# Engineering a nanobody against a CENP-V/GFA domain protein

The target is a CENP-V/GFA domain-containing protein from Pseudomonadota: MTVMLTGQCQCGAIRYTVQGDPAYSALCHCGDCRASAGAPMVGWALFPEDKLIISGEPVSYRSSENAIRQFCGTCGTGLFYRNPVVFPGGIDLQTATLDDQDAIPPQAHIQWAEAAPWVKAIQDLPRFDRYPEAP

The starting nanobody is: EVQLVESGGGLVQPGRSLTLSCAASGFTVSSYTMGWYRQAPGKQRELVAAIVNDLPFYADSVKGRFTISRDNAKNSIYLQMNSLRPEDTALYYCARGKNIFFLLYPEYWGQGTQVTVSS

Folding the sequences together gives this model.
């Protein structure tokens, strides 16, 4: 049975379908990913590029000599990462953009040395199902 | 000691096929990302194909013509090269990455096997 997943940017202008399992799913803590997404970490899943079908036209940003980040030009949602030197023929998708957010849970943290110290204790923070009540 | 030994190169005419083999020792091939690189005269070494956690990845220039595979019982990887073209002429290297997730910075290389595609 073939796994088929879908995802999209916040505004829906960019959509994708991906077939099969990823080679990996991981949470990246590197400074470039934090800056690119404006978030403390980013979930990535690597697929062969021919397993991904993209509708719409993402904007590309060359973040380094070999790194290309793609995002929606209308709403700013980060979607894909490509690096033809590191994984030619492959594409990383941001797992937070999946329509089913639990479809590809992360298997590991990567670039953990660059994680903010408070991230390493995030499970110790109080959790409120909604906003906390006023004192 | 980690060793990678390539074989199967040769001189062939365009349109023909070759199978390259890489016999590994000192580690288990299924525990690492493995791949094939090539280097043509005057050019930089480029990644041609890789196996990352049982999934194959290919450079655009070889997709549909080349197939990477792994045989865990023989502790080996292979590159089946079909529909060979003169631009496939290169020294082909087997490489092992640092872990199973990336072939980001290969740690070990074989000595290479020459593939020459010529009329």
């Amino acid at each position: 049975m073939t796994v088929m997943l879908t995802g999209q940017c916040q505004c829906g202008a960019i959509r994708y379908t991906v077939q099969g399992d990823p080679a990996y799913s991981a949470l990246c803590h590197c400074g470039d990913c934090r800056a690119s997404a404006g978030a403390p970490m980013v979930g990535w899943a690597l697929f062969p590029e021919d397993k991904l079908i993209i509708s719409g036209e993402p904007v590309s940003y060359r973040s380094s000599e070999n790194a290309i980040r793609q995002f929606c030009g209308t709403c700013g949602t980060g979607l894909f990462y490509r690096n033809p030197v590191v994984f030619p023929g492959g594409i990383d998708l941001q797992t937070a953009t999946l329509d089913d957010q639990d479809a590809i849970p992360p298997q590991a943290h990567i670039q953990w040395a660059e994680a903010a110290p408070w991230v390493k204790a995030i499970q110790d923070l109080p959790r409120f199902d909604r906003y906390p009540e006023a004192p | 000691e980690v060793q990678l030994v390539e074989s199967g190169g040769g001189l062939v005419q365009p349109g023909r096929s070759l199978t390259l083999s890489c016999a590994a020792s000192g580690f288990t091939v299924s525990s690492y990302t493995m791949g094939w690189y090539r280097q043509a005269p005057g050019k930089q070494r480029e990644l041609v194909a890789a196996i990352v956690n049982d999934l194959p990845f290919y450079a655009d220039s070889v997709k549909g013509r080349f197939t990477i595979s792994r045989d865990n019982a023989k502790n080996s990887i292979y590159l089946q090269m079909n529909s060979l073209r003169p631009e496939d002429t290169a020294l082909y290297y087997c490489a092992r990455g640092k872990n199973i997730f990336f072939l980001l910075y290969p740690e070990y290389w074989g000595q290479g096997t020459q593939v020459t595609v010529s009329s």

The target site is largely nonpolar. Its strands present Ala23, Tyr24, Leu46, Phe47, Pro48, Tyr81, Gly90, Asp92, Ala108 and Ile110, while a loop supplies Val86, Phe87 and Pro88. All structures here are predictions, and the outcomes come from scoring their interfaces, not from measurement.

Below, changed residues belong to the nanobody and the residues they touch belong to the target. Numbering is sequential along each chain. Each trial modifies the reference, the best design so far.

## Trial 1: Positions 53 and 103

Isoleucine goes in place of Asn53 in CDR2, and methionine in place of Leu103 in CDR3. Asn53 hydrogen-bonds to the backbone of target Ala23, while Leu103 grazes Val86. The pair is predicted to destabilize the complex greatly and is dropped. No reliable binding geometry emerges, possibly because isoleucine's side chain cannot make that hydrogen bond.

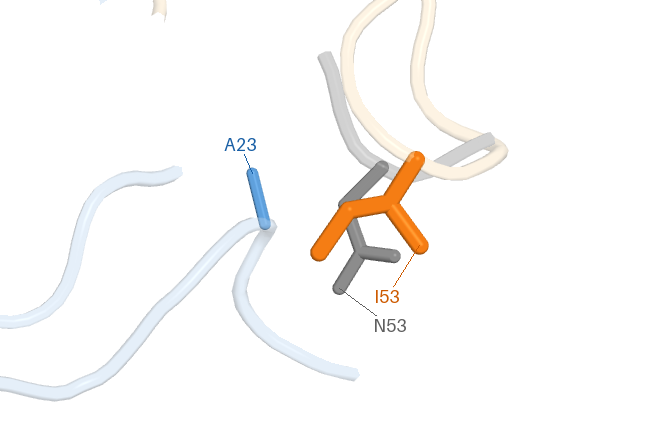
Isoleucine (new, orange) in place of Asn53 (old, gray), overlaid on the earlier pose beside Ala23 (target, blue). Each close-up shows one of several predicted models, with close polar atoms joined by dashes; a bond that most other predictions lack is treated as absent in the text.

## Trial 2: Positions 54 and 103

This variant has glycine in place of Asp54, which has no steady contact, and tyrosine in place of Leu103, which brushes Val86. It is superior by the score and becomes the reference. Tyr103 packs against target Leu46, Val86, Phe87 and Pro88 and hydrogen-bonds to the Pro88 backbone, while binder Leu104 leaves Val86. Gly54 gains no contact, so the larger ring and its hydroxyl are the likelier, though unproven, cause.

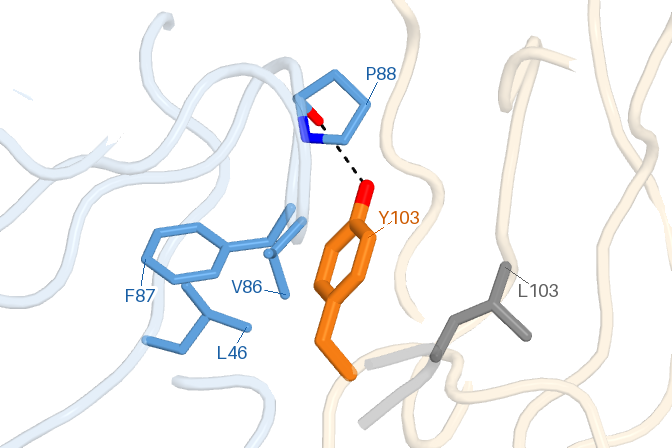
Tyrosine in place of Leu103, with target Leu46, Val86, Phe87 and Pro88.

## Trial 3: Positions 57 and 102

Next come isoleucine in place of Phe57 in CDR2 and tyrosine in place of Phe102 in CDR3. Phe57 lies against target Ala23, Leu46, Phe47, Pro48 and Gly90, and Phe102 against Ile110. The variant is far inferior by the score and cannot be placed confidently. A branched side chain may cover this patch less well than a flat ring.

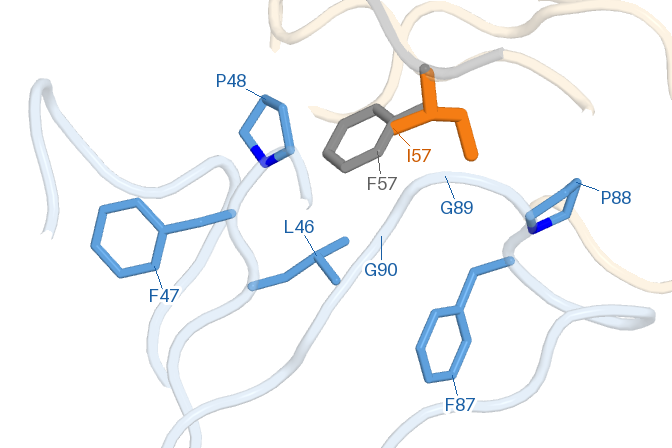
Isoleucine in place of Phe57, overlaid on the earlier pose near target Leu46, Phe47 and Pro48.

## Trial 4: Positions 57 and 103

Tyrosine in place of Phe57 adds a hydroxyl at the same patch, and leucine in place of Tyr103 removes the ring touching target Leu46 and the loop. A large destabilization is predicted, with no dependable pose. Burying a polar group or losing Tyr103's hydrogen bond could explain it.

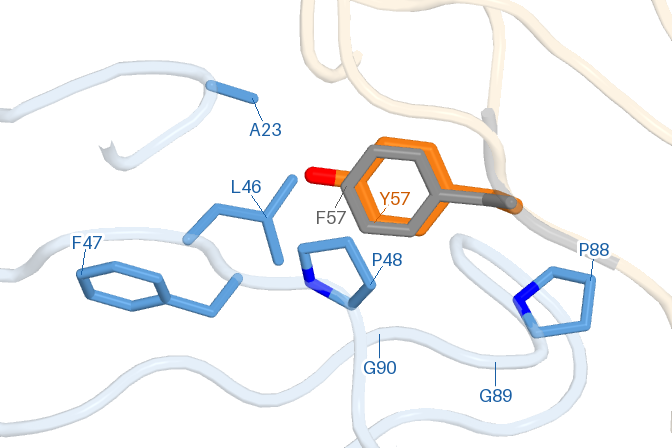
Tyrosine in place of Phe57, overlaid on the earlier pose near target Ala23, Leu46 and Pro48.

## Trial 5: Positions 52 and 59

CDR2 receives tyrosine in place of Val52, which rests on target Ala23, and methionine in place of Ala59, which just reaches Pro88. By the score, the result is far inferior. Its placement is uncertain, and either larger side chain might crowd the interface.

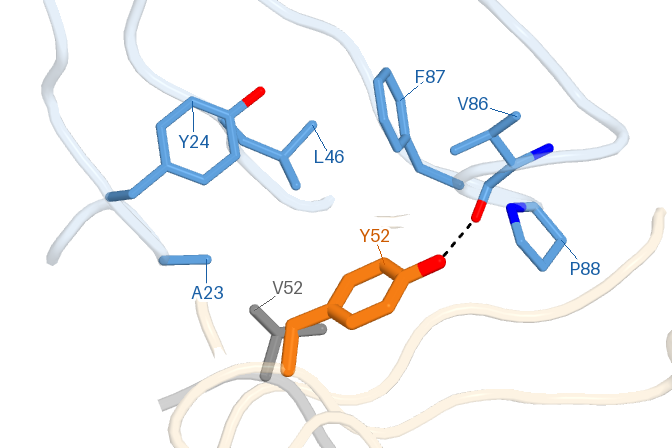
Tyrosine in place of Val52, with target Ala23, Tyr24 and Phe87.

## Trial 6: Positions 55 and 103

Tyrosine in place of Leu55, a CDR2 residue touching target Pro22 and Ala23, accompanies leucine in place of the loop-contacting Tyr103. Together they are predicted to destabilize the complex severely. Without a trustworthy model, added bulk at 55 and lost packing at 103 are both plausible causes.

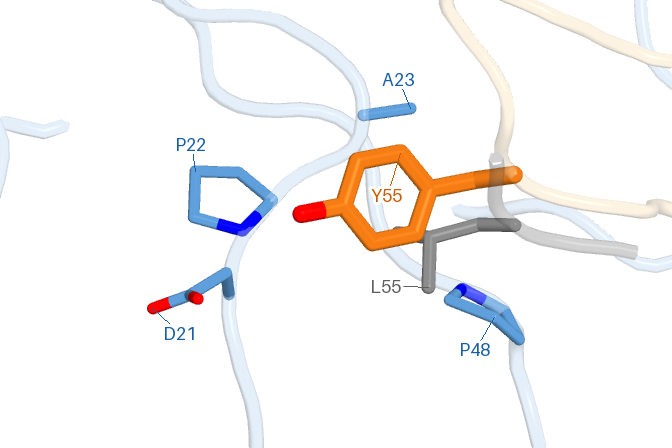
Tyrosine in place of Leu55, with target Pro22, Ala23 and Pro48.

## Trial 7: Positions 33 and 59

Valine goes in place of Thr33, a CDR1 residue without steady contact, and arginine in place of Ala59, at the edge of target Pro88. The pair is predicted to stabilize the complex greatly, and both changes enter the reference.

Arg59 packs against Pro88, perhaps through its long aliphatic stem, while Val33 still lacks a steady partner. Binder Leu47, Ala50 and Val52 all gain contact with target Phe87, although Leu55 leaves Pro22 and Tyr103 leaves Val86. A closer fit around Phe87 may explain the gain, but neither change can be credited alone.

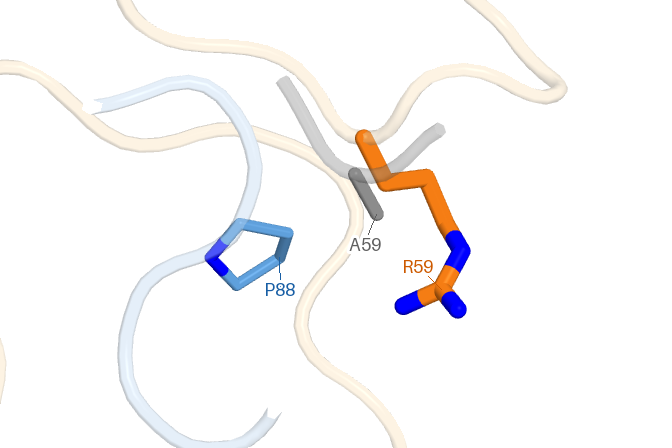
Arginine in place of Ala59, with target Pro88.

## Trial 8: Positions 59 and 102

Alanine returns in place of Arg59, which touches target Pro88, with glutamate in place of Phe102, which touches Tyr24 and Ile110. The variant is inferior by the score. Ala59 keeps the Pro88 contact, but Glu102 only skims Tyr24 and Gln111, and binder Lys63 no longer packs against target Asp50. A carboxylate probably suits this nonpolar surface poorly.

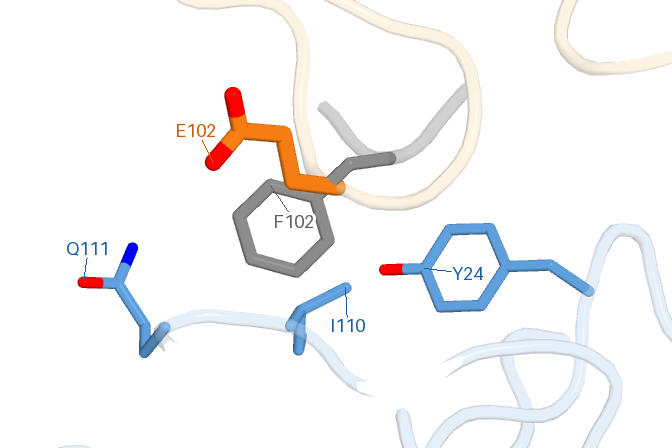
Glutamate in place of Phe102, with target Tyr24, Ile110 and Gln111.

## Trial 9: Positions 57 and 103

The changes are arginine in place of Phe57, whose patch now includes target Phe87, and leucine in place of Tyr103. In this reference, Tyr103 touches Leu46, Tyr81 and Phe87 and hydrogen-bonds to Asp92. The predicted destabilization is large, and no convincing arrangement is found. Burying a charge at 57 may compound the loss of two rings.

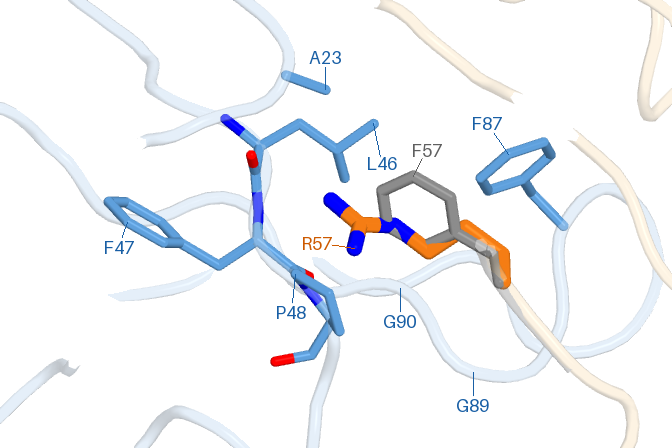
Arginine in place of Phe57, overlaid on the earlier pose near target Leu46, Pro48 and Phe87.

## Trial 10: Positions 102 and 103

Aspartate goes in place of Phe102, beside target Tyr24 and Ile110, and leucine in place of Tyr103, the partner of Asp92. The design is far inferior by the score. Asp102 lies against Phe87, Leu103 has no steady contact, and binder Leu47 and Ala50 lose Phe87. Removing both rings seems to shift the nanobody on the site.

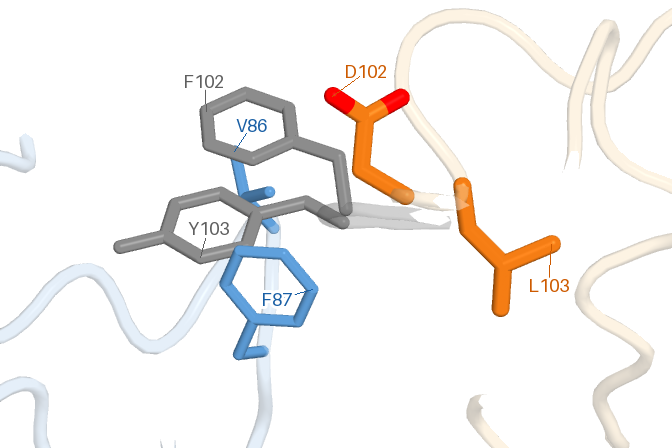
Leucine in place of Tyr103 and aspartate in place of Phe102 near target Val86 and Phe87, with the old binder overlaid on the new pose.

## Trial 11: Positions 102 and 104

Glutamate in place of Phe102, at target Tyr24 and Ile110, is paired with arginine in place of Leu104, which touches Phe87. This is predicted to destabilize the complex. Arg104 hydrogen-bonds to Tyr81 and meets Asn83 and Val86, but Glu102 finds no steady partner. The new contacts apparently fail to repay the lost nonpolar packing.

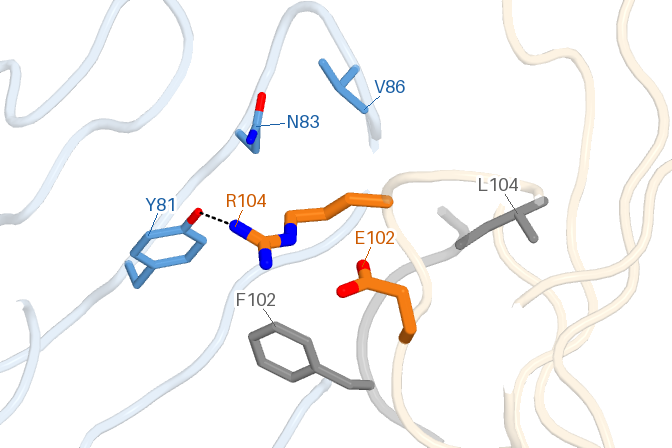
Arginine in place of Leu104 and glutamate in place of Phe102 near target Tyr81, Asn83 and Val86, with the old binder overlaid on the new pose.

## Trial 12: Positions 50 and 57

Serine in place of Ala50 and tyrosine in place of Phe57 each add a hydroxyl to a CDR2 residue touching target Phe87. The variant proves far inferior by the score, with its position unresolved. Hydroxyls shielded from water need hydrogen-bond partners, which this patch may not offer.

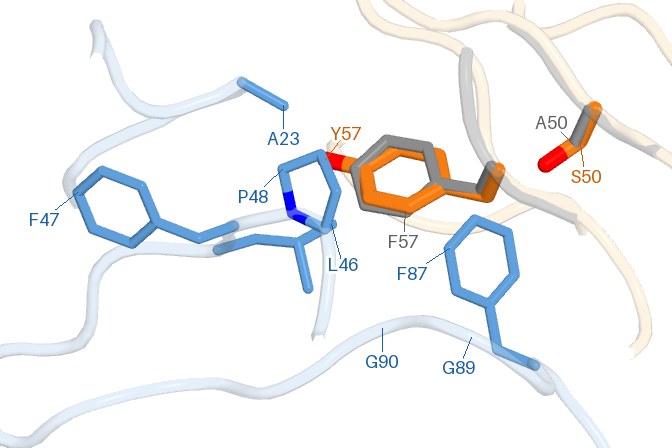
Tyrosine in place of Phe57 and serine in place of Ala50, overlaid on the earlier pose near target Leu46, Pro48 and Phe87.

## Trial 13: Positions 52 and 55

Here alanine stands in place of Val52, which touches target Ala23 and Phe87, and tyrosine in place of Leu55, which touches Ala23 and Pro48. The changes are predicted to destabilize the complex strongly. No credible pose results, so a gap at 52 or crowding at 55 remains conjecture.

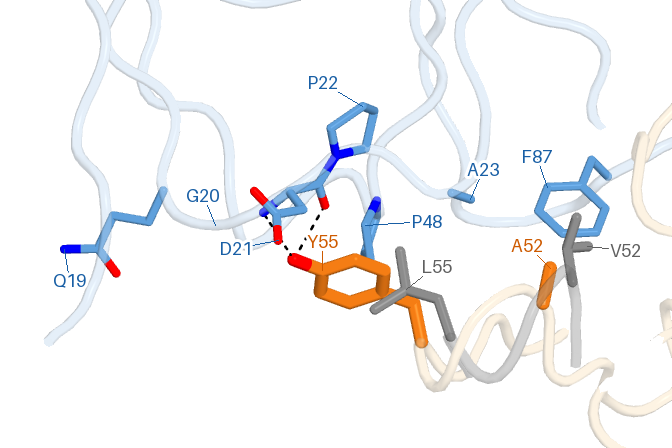
Tyrosine in place of Leu55 and alanine in place of Val52, with target Ala23, Pro48 and Phe87.

## Trial 14: Positions 104 and 105

CDR3 takes methionine in place of both Leu104 and Tyr105, which contact target Phe87 and Val86 respectively. By the score, this is far inferior. Met104 merely grazes Val86, Met105 has no steady contact, and binder Leu47, Ala50 and Val52 all lose Phe87. Flexible side chains may hold the target loop less firmly.

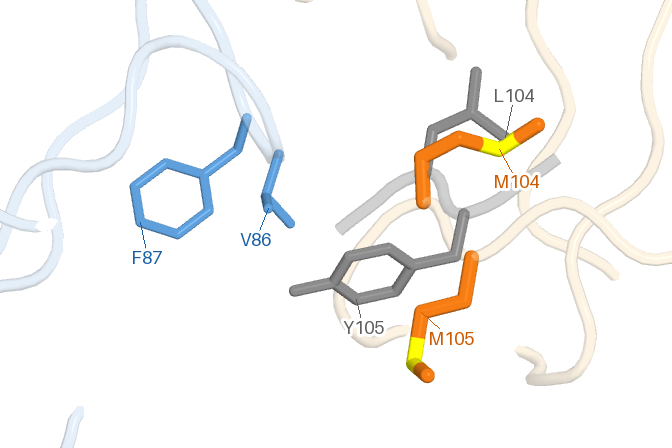
Methionine in place of Leu104 and Tyr105, with target Val86 and Phe87.

## Trial 15: Positions 101 and 102

Methionine goes in place of Phe101, and leucine in place of Phe102. Both rings touch target Tyr24 and Ile110, and Phe101 also reaches Ala108. The complex is predicted to be greatly destabilized. Met101 retains only Tyr24 and Leu102 only Ile110, suggesting that this surface needs broad rings as well as hydrophobicity.

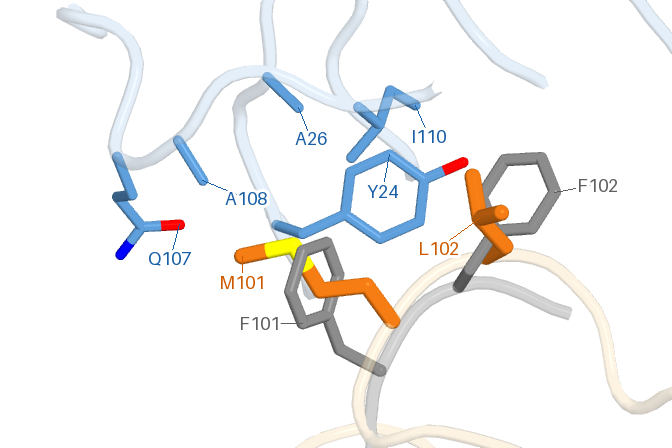
Methionine in place of Phe101 and leucine in place of Phe102, with target Tyr24, Ala108 and Ile110.

## Trial 16: Positions 59 and 104

This variant carries phenylalanine in place of Arg59, beside target Pro88, and methionine in place of Leu104, beside Phe87. It is far inferior by the score. Phe59 still meets Pro88, and Met104 forms a backbone-to-backbone hydrogen bond with Val86. However, binder Leu47 and Ala50 lose Phe87 and Leu55 loses Pro48, so disturbed packing nearby is the likely cost.

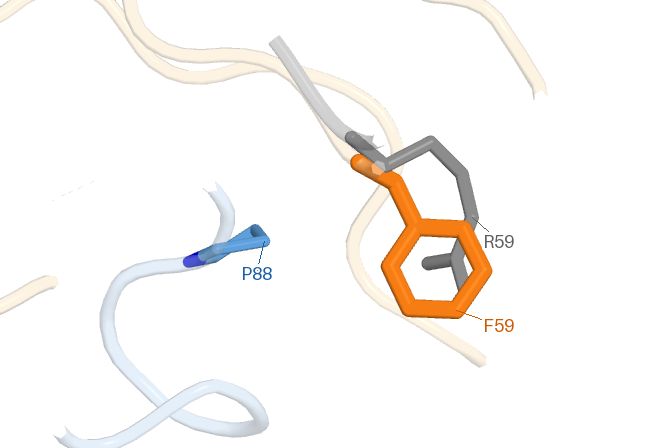
Phenylalanine in place of Arg59, with target Pro88.

## The resulting design

The best design comes from trial 7 and carries Val33, Gly54, Arg59 and Tyr103. It is far superior to the start by the score, with a confidently predicted interface.

Its sequence is: EVQLVESGGGLVQPGRSLTLSCAASGFTVSSYVMGWYRQAPGKQRELVAAIVNGLPFYRDSVKGRFTISRDNAKNSIYLQMNSLRPEDTALYYCARGKNIFFYLYPEYWGQGTQVTVSS

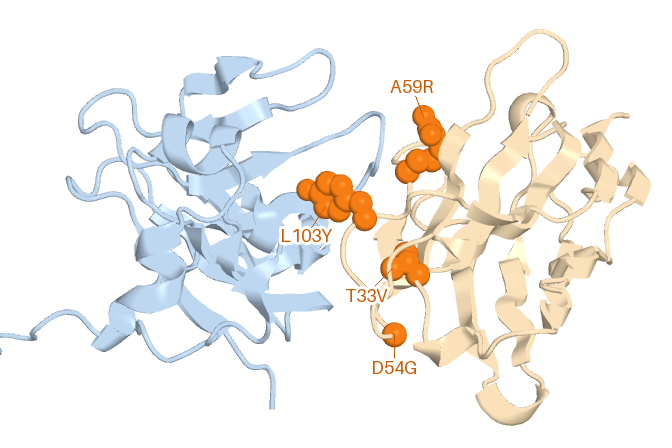
The final complex, with the target pale blue, the binder pale orange and side chains that differ from the start as orange spheres.

## What this target wants

The predictions favor four aromatic side chains on the binder. Phe57 covers the target patch around Leu46 and Pro48, while Phe101 and Phe102 cover Tyr24 and Ile110. Tyr103 packs against Leu46, Tyr81 and Phe87 and hydrogen-bonds to Asp92.

They also favor nonpolar packing around target Phe87, supplied by binder Leu47, Ala50, Val52 and Leu104, with Tyr105 against Val86 and Leu55 against Ala23 and Pro48. Among the binder's polar residues, Asn53 hydrogen-bonds to the Ala23 backbone, Arg59 rests on Pro88, and framework Lys63 forms a salt bridge with Asp50.

Because every change comes in a pair, rules for single positions are inferences. With that caution, the predictions argue against replacing the four rings, placing an acid at 102, adding hydroxyls at 50 or 57, putting tyrosine at 52 or 55, or loosening the packing around target Phe87.